# A nanobody against a PB1 domain-containing protein from Rotaria

The target is a PB1 domain-containing protein from Rotaria, or possibly one domain of it: MANQLDVLATIEANLQQAIQRKKPQEQIKTLKFEFDGQIRACCLSKSFTYSDLLQCIKKLFGHRILLSIDLIQCLFSRDNILRLSITNDEDLNKVLAISEINGSNKLNFLLIRKKSHIILLHLYC

The starting binder is a 119-residue nanobody: QVKLEESGGGLVQAGRSLRLSCAASEHTFSSYDMGWFRQAPGKERESVAVIDDDGEFKSYADSVKGRFTISRDNAKKTLYLQMNSLKPEDTAVYYCAAIDDYTGEAVSWGQGTQVTVSS

In silico complex, binder last:
């Protein structure tokens, strides 16, 4: 015989489990990249790594960048005012934290040619 | 399919300004990234400027940075290109395009508007 207390306890447990499931569900981040008159996009889970970011860049621009990803600076951009260089997971985690505070699921990145071409000339000489 | 129609082209003197407009016929305009492209005689079509669907993210070809400004009004389904400090090398047919930035392909093109810059 299921009494009312057992039924209520089951209902309460299901409600608490549902509340926990409604807590932050996995979000998809839309990453947009601009480079020399182009905008390209990919989607990643909100917990992506710097390695995942580089793989997206290579997938979208690989032949244009050619294996010169070291010659490209990646900047997070917000409102065309805030620009943060991304070179590792620590840099990326700061950007992801800013995104969570703003509730934004869209991240804009600038890809800029580095000004260190003189260093490359020394390497080839 | 998004039908696109450019306007505002013409003959202008170097150093002057011109504003292009691109009117879309479809409510789905706000779902696309949009771009301006140009083609000079005997040359391949090149990207001039691209703007994302909400207008917050823009990209310009190096040759026009600081001189051209892309913008959009999603309520009016209209794309704009403000062209300042025009040079003879800006002479081309200018095309409006709706872009799928995941594939990098234009899904629709306008018919083009001629811009001629005289020195």
């Amino acid at each position: 015989m299921a009494n009312q207390l057992d039924v209520l306890a089951t209902i309460e447990a299901n409600l608490q489990q549902a509340i926990q499931r409604k807590k932050p569900q996995e979000q998809i981040k839309t990453l947009k990249f601009e480079f020399d008159g182009q905008i390209r996009a990919c989607c990643l889970s909100k917990s992506f790594t710097y390695s995942d970011l580089l793989q997206c860049i290579k997938k979208l621009f690989g032949h244009r960048i050619l294996l010169s990803i070291d010659l490209i600076q990646c900047l997070f951009s917000r409102d065309n005012i805030l620009r943060l260089s991304i070179t590792n997971d620590e840099d990326l985690n700061k950007v992801l934290a800013i995104s969570e505070i703003n509730g934004s699921n869209k991240l804009n990145f600038l890809l800029i040619r580095k000004k260190s071409h003189i260093i490359l000339l020394h390497l080839y000489c | 399919q998004v039908k696109l129609e450019e306007s505002g082209g013409g003959l202008v003197q170097a150093g002057r300004s011109l504003r292009l407009s691109c009117a879309a016929s479809e409510h789905t305009f706000s779902s696309y990234d949009m771009g301006w492209f140009r083609q000079a005689p005997g040359k391949e079509r090149e990207s001039v400027a691209v703007i994302d669907d909400d207008g917050e993210f823009k990209s310009y070809a190096d040759s026009v940075k600081g001189r051209f400004t892309i913008s959009r009004d999603n309520a009016k389904k209209t794309l704009y290109l403000q062209m300042n400090s025009l040079k003879p090398e800006d002479t081309a047919v200018y095309y409006c395009a709706a872009i799928d930035d995941y594939t990098g392909e234009a899904v629709s093109w306008g018919q083009g508007t001629q811009v001629t810059v005289s020195s």

The site lies mostly on the target's β-strands, around K32 to C43 and K106 to L110. In the starting design, binder aspartates in all three CDR loops form salt bridges with target K32, K106 or both. Binder V50 and F57, in CDR2, rest against target I39, while CDR3 runs alongside target R40 to C43. Numbering is sequential along each chain and follows no antibody scheme.

Structures and binding changes alike are computed, not measured, and reflect how a prediction model rates each variant's interface. Each trial makes one substitution in the incumbent, the best binder so far.

Trial 1. Substituting D to S at position 101, in CDR3, raises predicted affinity, and the variant becomes the incumbent. The aspartate forms a salt bridge with target K32 and packs against target R40 and A41. Serine gives up the bridge and the packing on A41, but still touches R40 and keeps the backbone hydrogen bonds to both. The backbone pairing may matter more here than the charge, and a small side chain may accommodate it more easily.

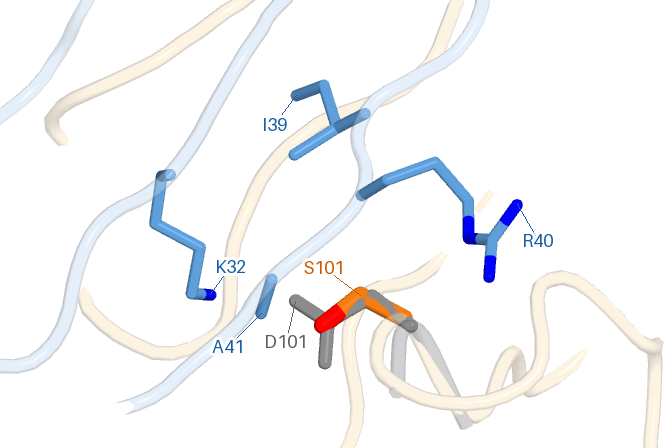
D to S at position 101, with the old side chain in gray, the new one in orange, and target K32, I39, R40 and A41 in blue. In every panel, a dashed line is a polar contact in that particular model; the description keeps to bonds found in a majority of the models.

Trial 2. With E to R at position 56, in CDR2, predicted binding is far weaker. The glutamate lies close to the like charge of target D79, so reversing its charge might seem helpful. Yet the arginine variant cannot be placed reliably on the target, and the known contact does not explain the loss. The incumbent keeps E56.

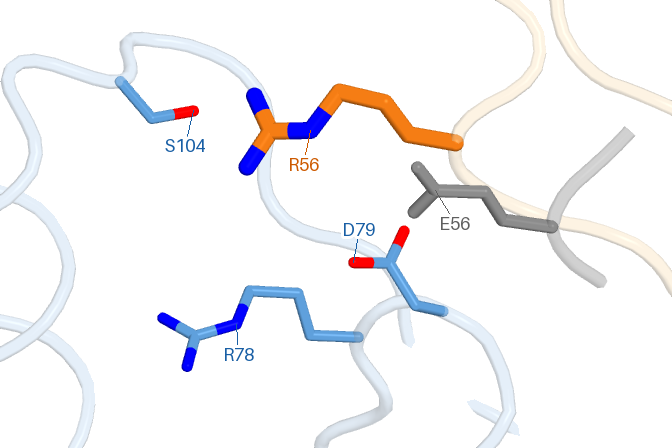
E to R at position 56, with target R78, D79 and S104.

Trial 3. The substitution T to S at position 103, in CDR3, leaves predicted affinity about the same. Both residues only graze target R40. Serine keeps the hydroxyl and drops a methyl group that apparently contributes little. With no clear gain, the incumbent retains threonine.

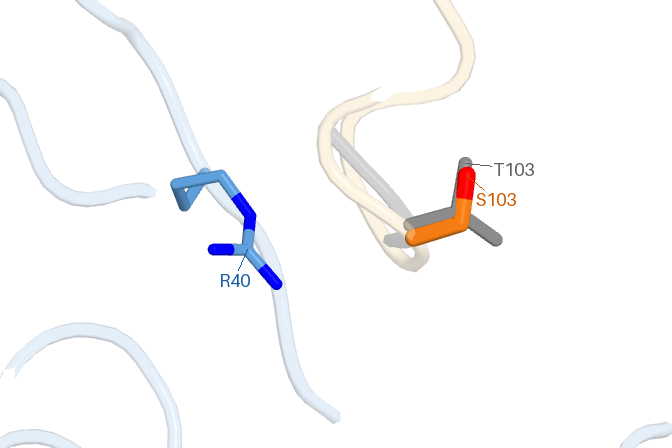
T to S at position 103, beside target R40.

Trial 4. A variant carrying T to F at position 103 underperforms badly in silico and is set aside. Threonine merely brushes target R40, and with phenylalanine the arrangement of the complex becomes uncertain. Since serine is tolerated, the likely difficulty is the bulk of the ring or the loss of the hydroxyl.

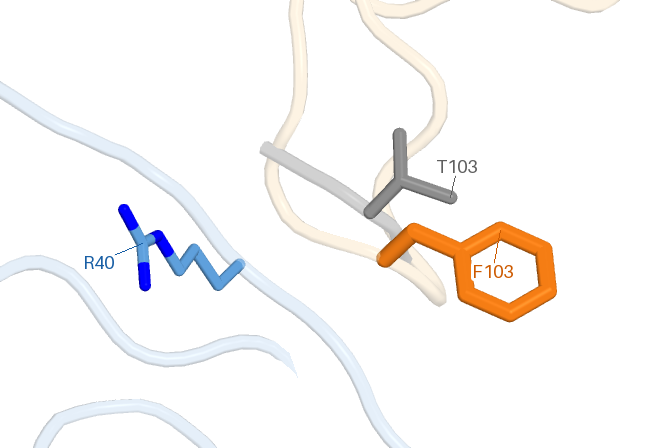
T to F at position 103, beside target R40.

Trial 5. Changing Y to K at position 102, in CDR3, is predicted to diminish binding greatly. Tyrosine lies across target A41, C42 and C43, and its backbone hydrogen-bonds to target R40. No dependable binding mode emerges for lysine. A flexible, charged chain is probably a poor replacement for a flat ring over these small, largely nonpolar residues, and the tyrosine stays.

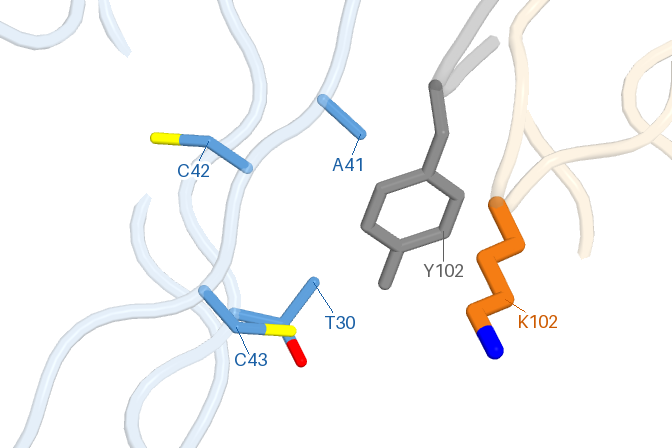
Y to K at position 102, laid onto the incumbent's pose, with target T30, A41, C42 and C43.

Trial 6. The modelled interaction gets weaker with V to I at position 50, in CDR2. Both side chains pack against target I39, so the extra carbon gains no new partner. Valine may already fill the available space, although the contacts alone do not show why isoleucine fares worse. The incumbent is unchanged.

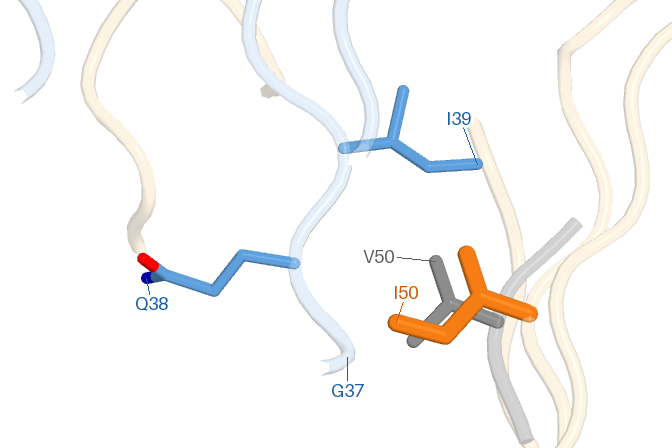
V to I at position 50, with target G37, Q38 and I39.

Trial 7. On substituting D to G at position 52, in CDR2, predicted affinity falls steeply. The aspartate makes a salt bridge with target K106, which glycine cannot do, and the variant's placement is unresolved. Glycine also frees the backbone, so it may loosen the loop that presents binder D53 and D54 to the same lysine. The aspartate is retained.

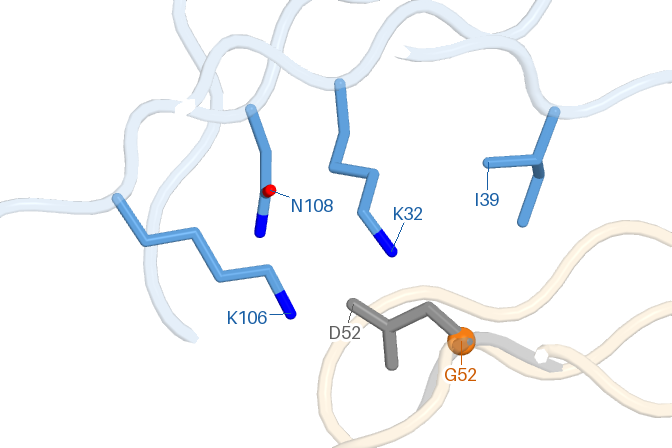
D to G at position 52, laid onto the incumbent's pose, with target K32, I39, K106 and N108.

Trial 8. The substitution F to W at position 57, in CDR2, makes predicted binding much weaker. Phenylalanine sits among target K32, F33, E34, I39, N108 and L110, whereas the tryptophan variant yields no trustworthy contacts. A position so closely surrounded probably lacks room for the larger double ring. The incumbent stands.

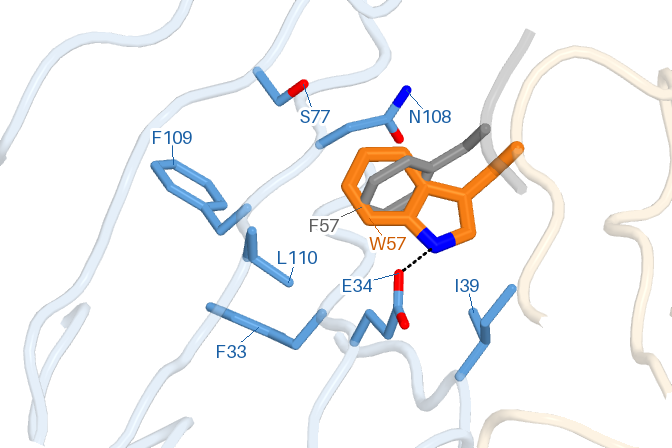
F to W at position 57, with target F33, E34, I39, N108 and L110.

Trial 9. With G to H at position 104, in CDR3, the design underperforms in silico by a wide margin. Glycine makes only glancing contact with target R40, and the histidine variant has no well-defined docking. Histidine may crowd the interface, or the loop may need a backbone shape that glycine adopts more readily. Glycine remains.

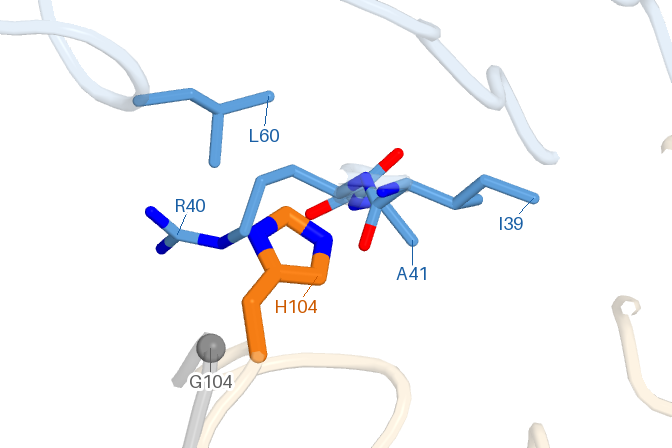
G to H at position 104, laid onto the incumbent's pose, with target I39, R40, A41 and L60.

Trial 10. Changing S to N at position 101 makes the modelled interaction far weaker. The serine backbone hydrogen-bonds to target R40 and A41, but the asparagine complex is too uncertain to show whether those bonds survive. Asparagine restores roughly the bulk of the original aspartate without its charge for target K32. Both trail serine, which suggests a preference for a small residue, and serine is kept.

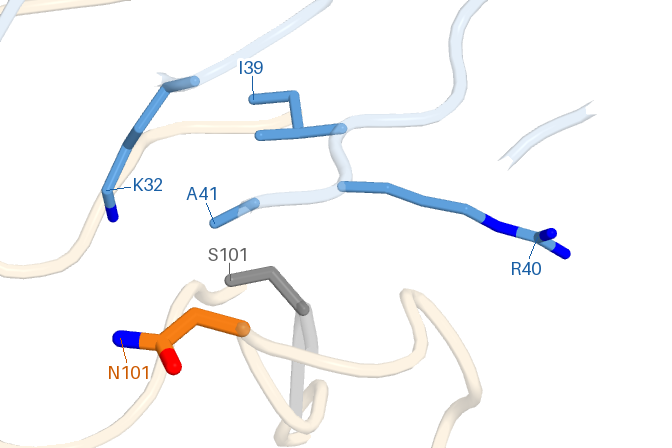
S to N at position 101, with target K32, I39, R40 and A41.

Trial 11. After S to E at position 59, in CDR2, predicted affinity falls sharply. Serine hydrogen-bonds to target E34 and fits against it and target G37. The glutamate variant finds no convincing position and is dropped. It plausibly suffers twice, losing a hydrogen-bond donor and bringing a negative charge next to another.

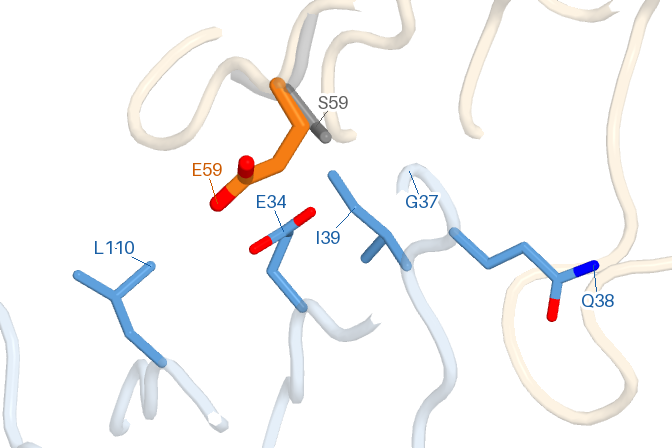
S to E at position 59, laid onto the incumbent's pose, with target E34, G37, Q38 and I39.

Trial 12. Substituting S to M at position 59 is also predicted to diminish binding severely. Methionine cannot reproduce the serine's hydrogen bond to target E34, and its own contacts cannot be assigned with confidence. Because it is neutral, charge repulsion alone cannot account for this position's sensitivity. Length or the missing hydroxyl could, and the incumbent holds.

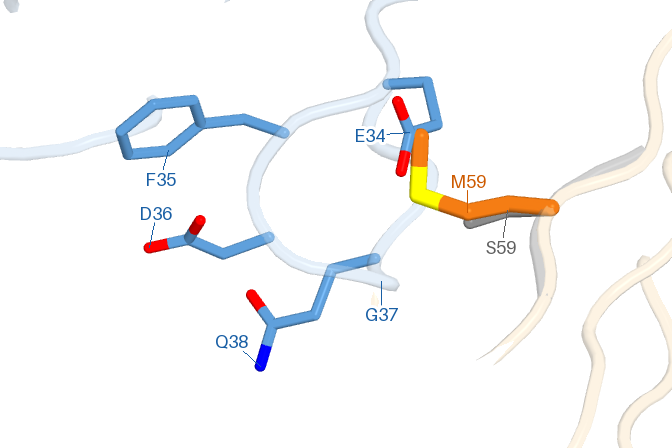
S to M at position 59, laid onto the incumbent's pose, with target E34 through Q38.

Trial 13. With S to A at position 59, predicted binding is again far weaker. Alanine removes only the hydroxyl, yet this variant too lacks a reliable fit to the target. Excess size cannot be the cause here. The simplest reading of all three replacements is that the hydrogen bond to target E34 is important, and serine stays.

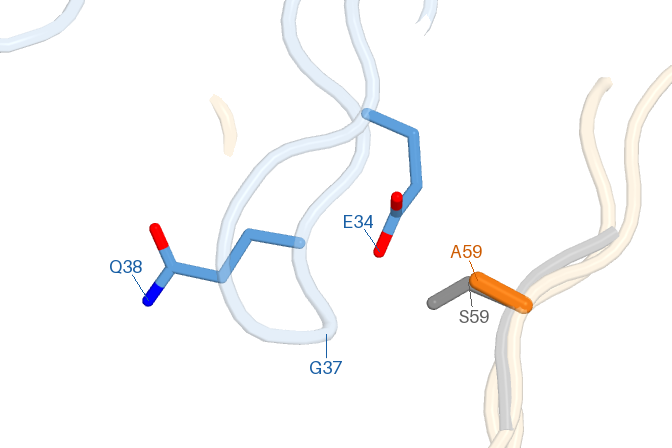
S to A at position 59, laid onto the incumbent's pose, with target E34, G37 and Q38.

Trial 14. The variant with F to L at position 57 outperforms the incumbent in silico and replaces it. Leucine keeps the packing against target K32, I39 and N108 but no longer reaches target F33, E34 or L110. Nearby, binder E56 gains a hydrogen bond to target N108, and binder S59 gains one to the backbone of target G37. A smaller hydrophobic side chain may let its neighbours settle closer, which would also fit the result with tryptophan.

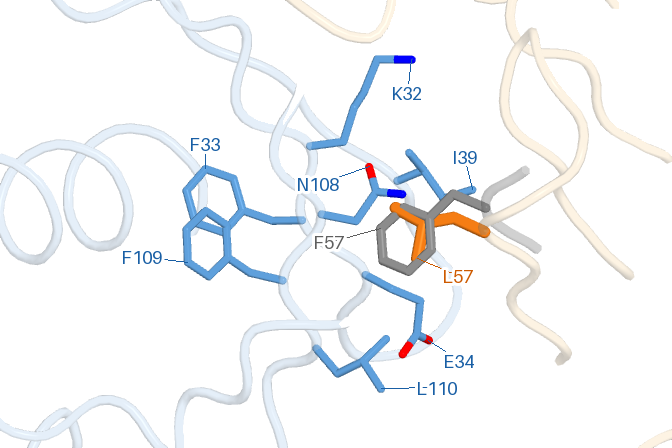
F to L at position 57, with target K32, F33, E34, I39, N108 and L110.

Trial 15. On changing L to Q at position 57, the modelled interaction gets much weaker. Glutamine keeps leucine's contacts with target K32, I39 and N108, and adds packing on target E34 and a hydrogen bond to the backbone of target F109. These contacts alone do not explain the loss. Burying a polar amide beside target I39 may cost more in lost hydration than the new bond repays. Leucine is retained.

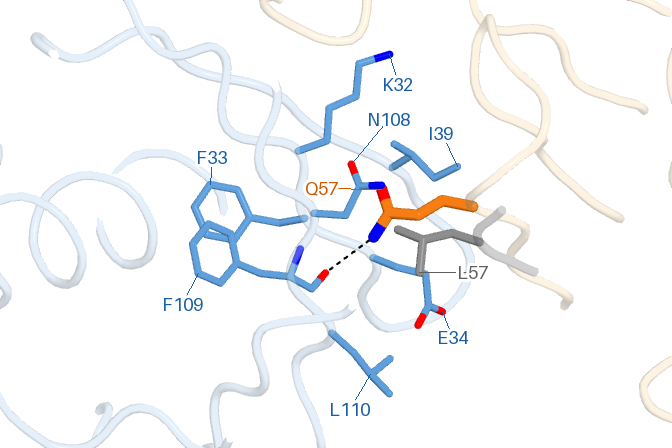
L to Q at position 57, with target K32, E34, I39, N108 and F109.

The best design overall carries D to S at position 101 and F to L at position 57: QVKLEESGGGLVQAGRSLRLSCAASEHTFSSYDMGWFRQAPGKERESVAVIDDDGELKSYADSVKGRFTISRDNAKKTLYLQMNSLKPEDTAVYYCAAIDSYTGEAVSWGQGTQVTVSS

Its predicted binding is far stronger than that of the starting nanobody, although the modelled interface is only moderately confident.

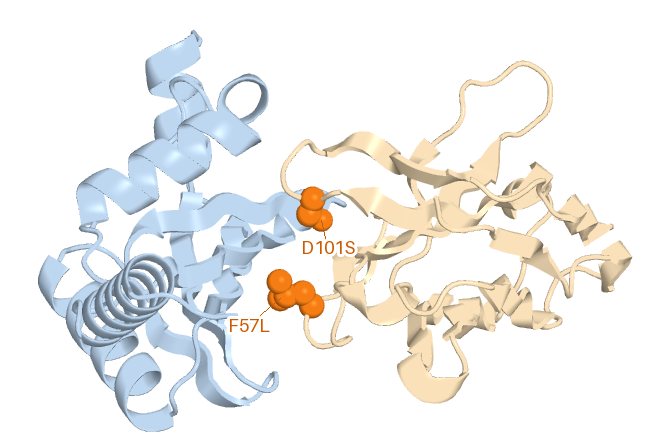
The whole final complex, with the target in pale blue, the binder in pale orange, and the changed binder side chains, L57 and S101, as orange spheres.

The predictions favor a binder that meets the target's lysines with acidic side chains. Binder D33, D52, D53 and D54 together engage target K32 and K106, although only position 52 is tested. Against target I39, they favor hydrophobic residues of modest size, with valine at binder position 50 and leucine at 57. At binder position 59 they favor serine, whose hydroxyl reaches target E34, and at 56 glutamate over arginine, despite the nearby target D79.

In CDR3, the predictions favor a small serine at 101, with its backbone paired to target R40 and A41, and tyrosine at 102 to cover target A41 to C43. Threonine or serine suits binder position 103, and glycine suits 104. They argue against added bulk at binder positions 50, 57, 101, 103 and 104, a polar amide at 57, lysine at 102, glycine at 52, and loss of the hydroxyl at 59. On this surface, side chains of fitting size and polarity appear to count for more than additional contacts.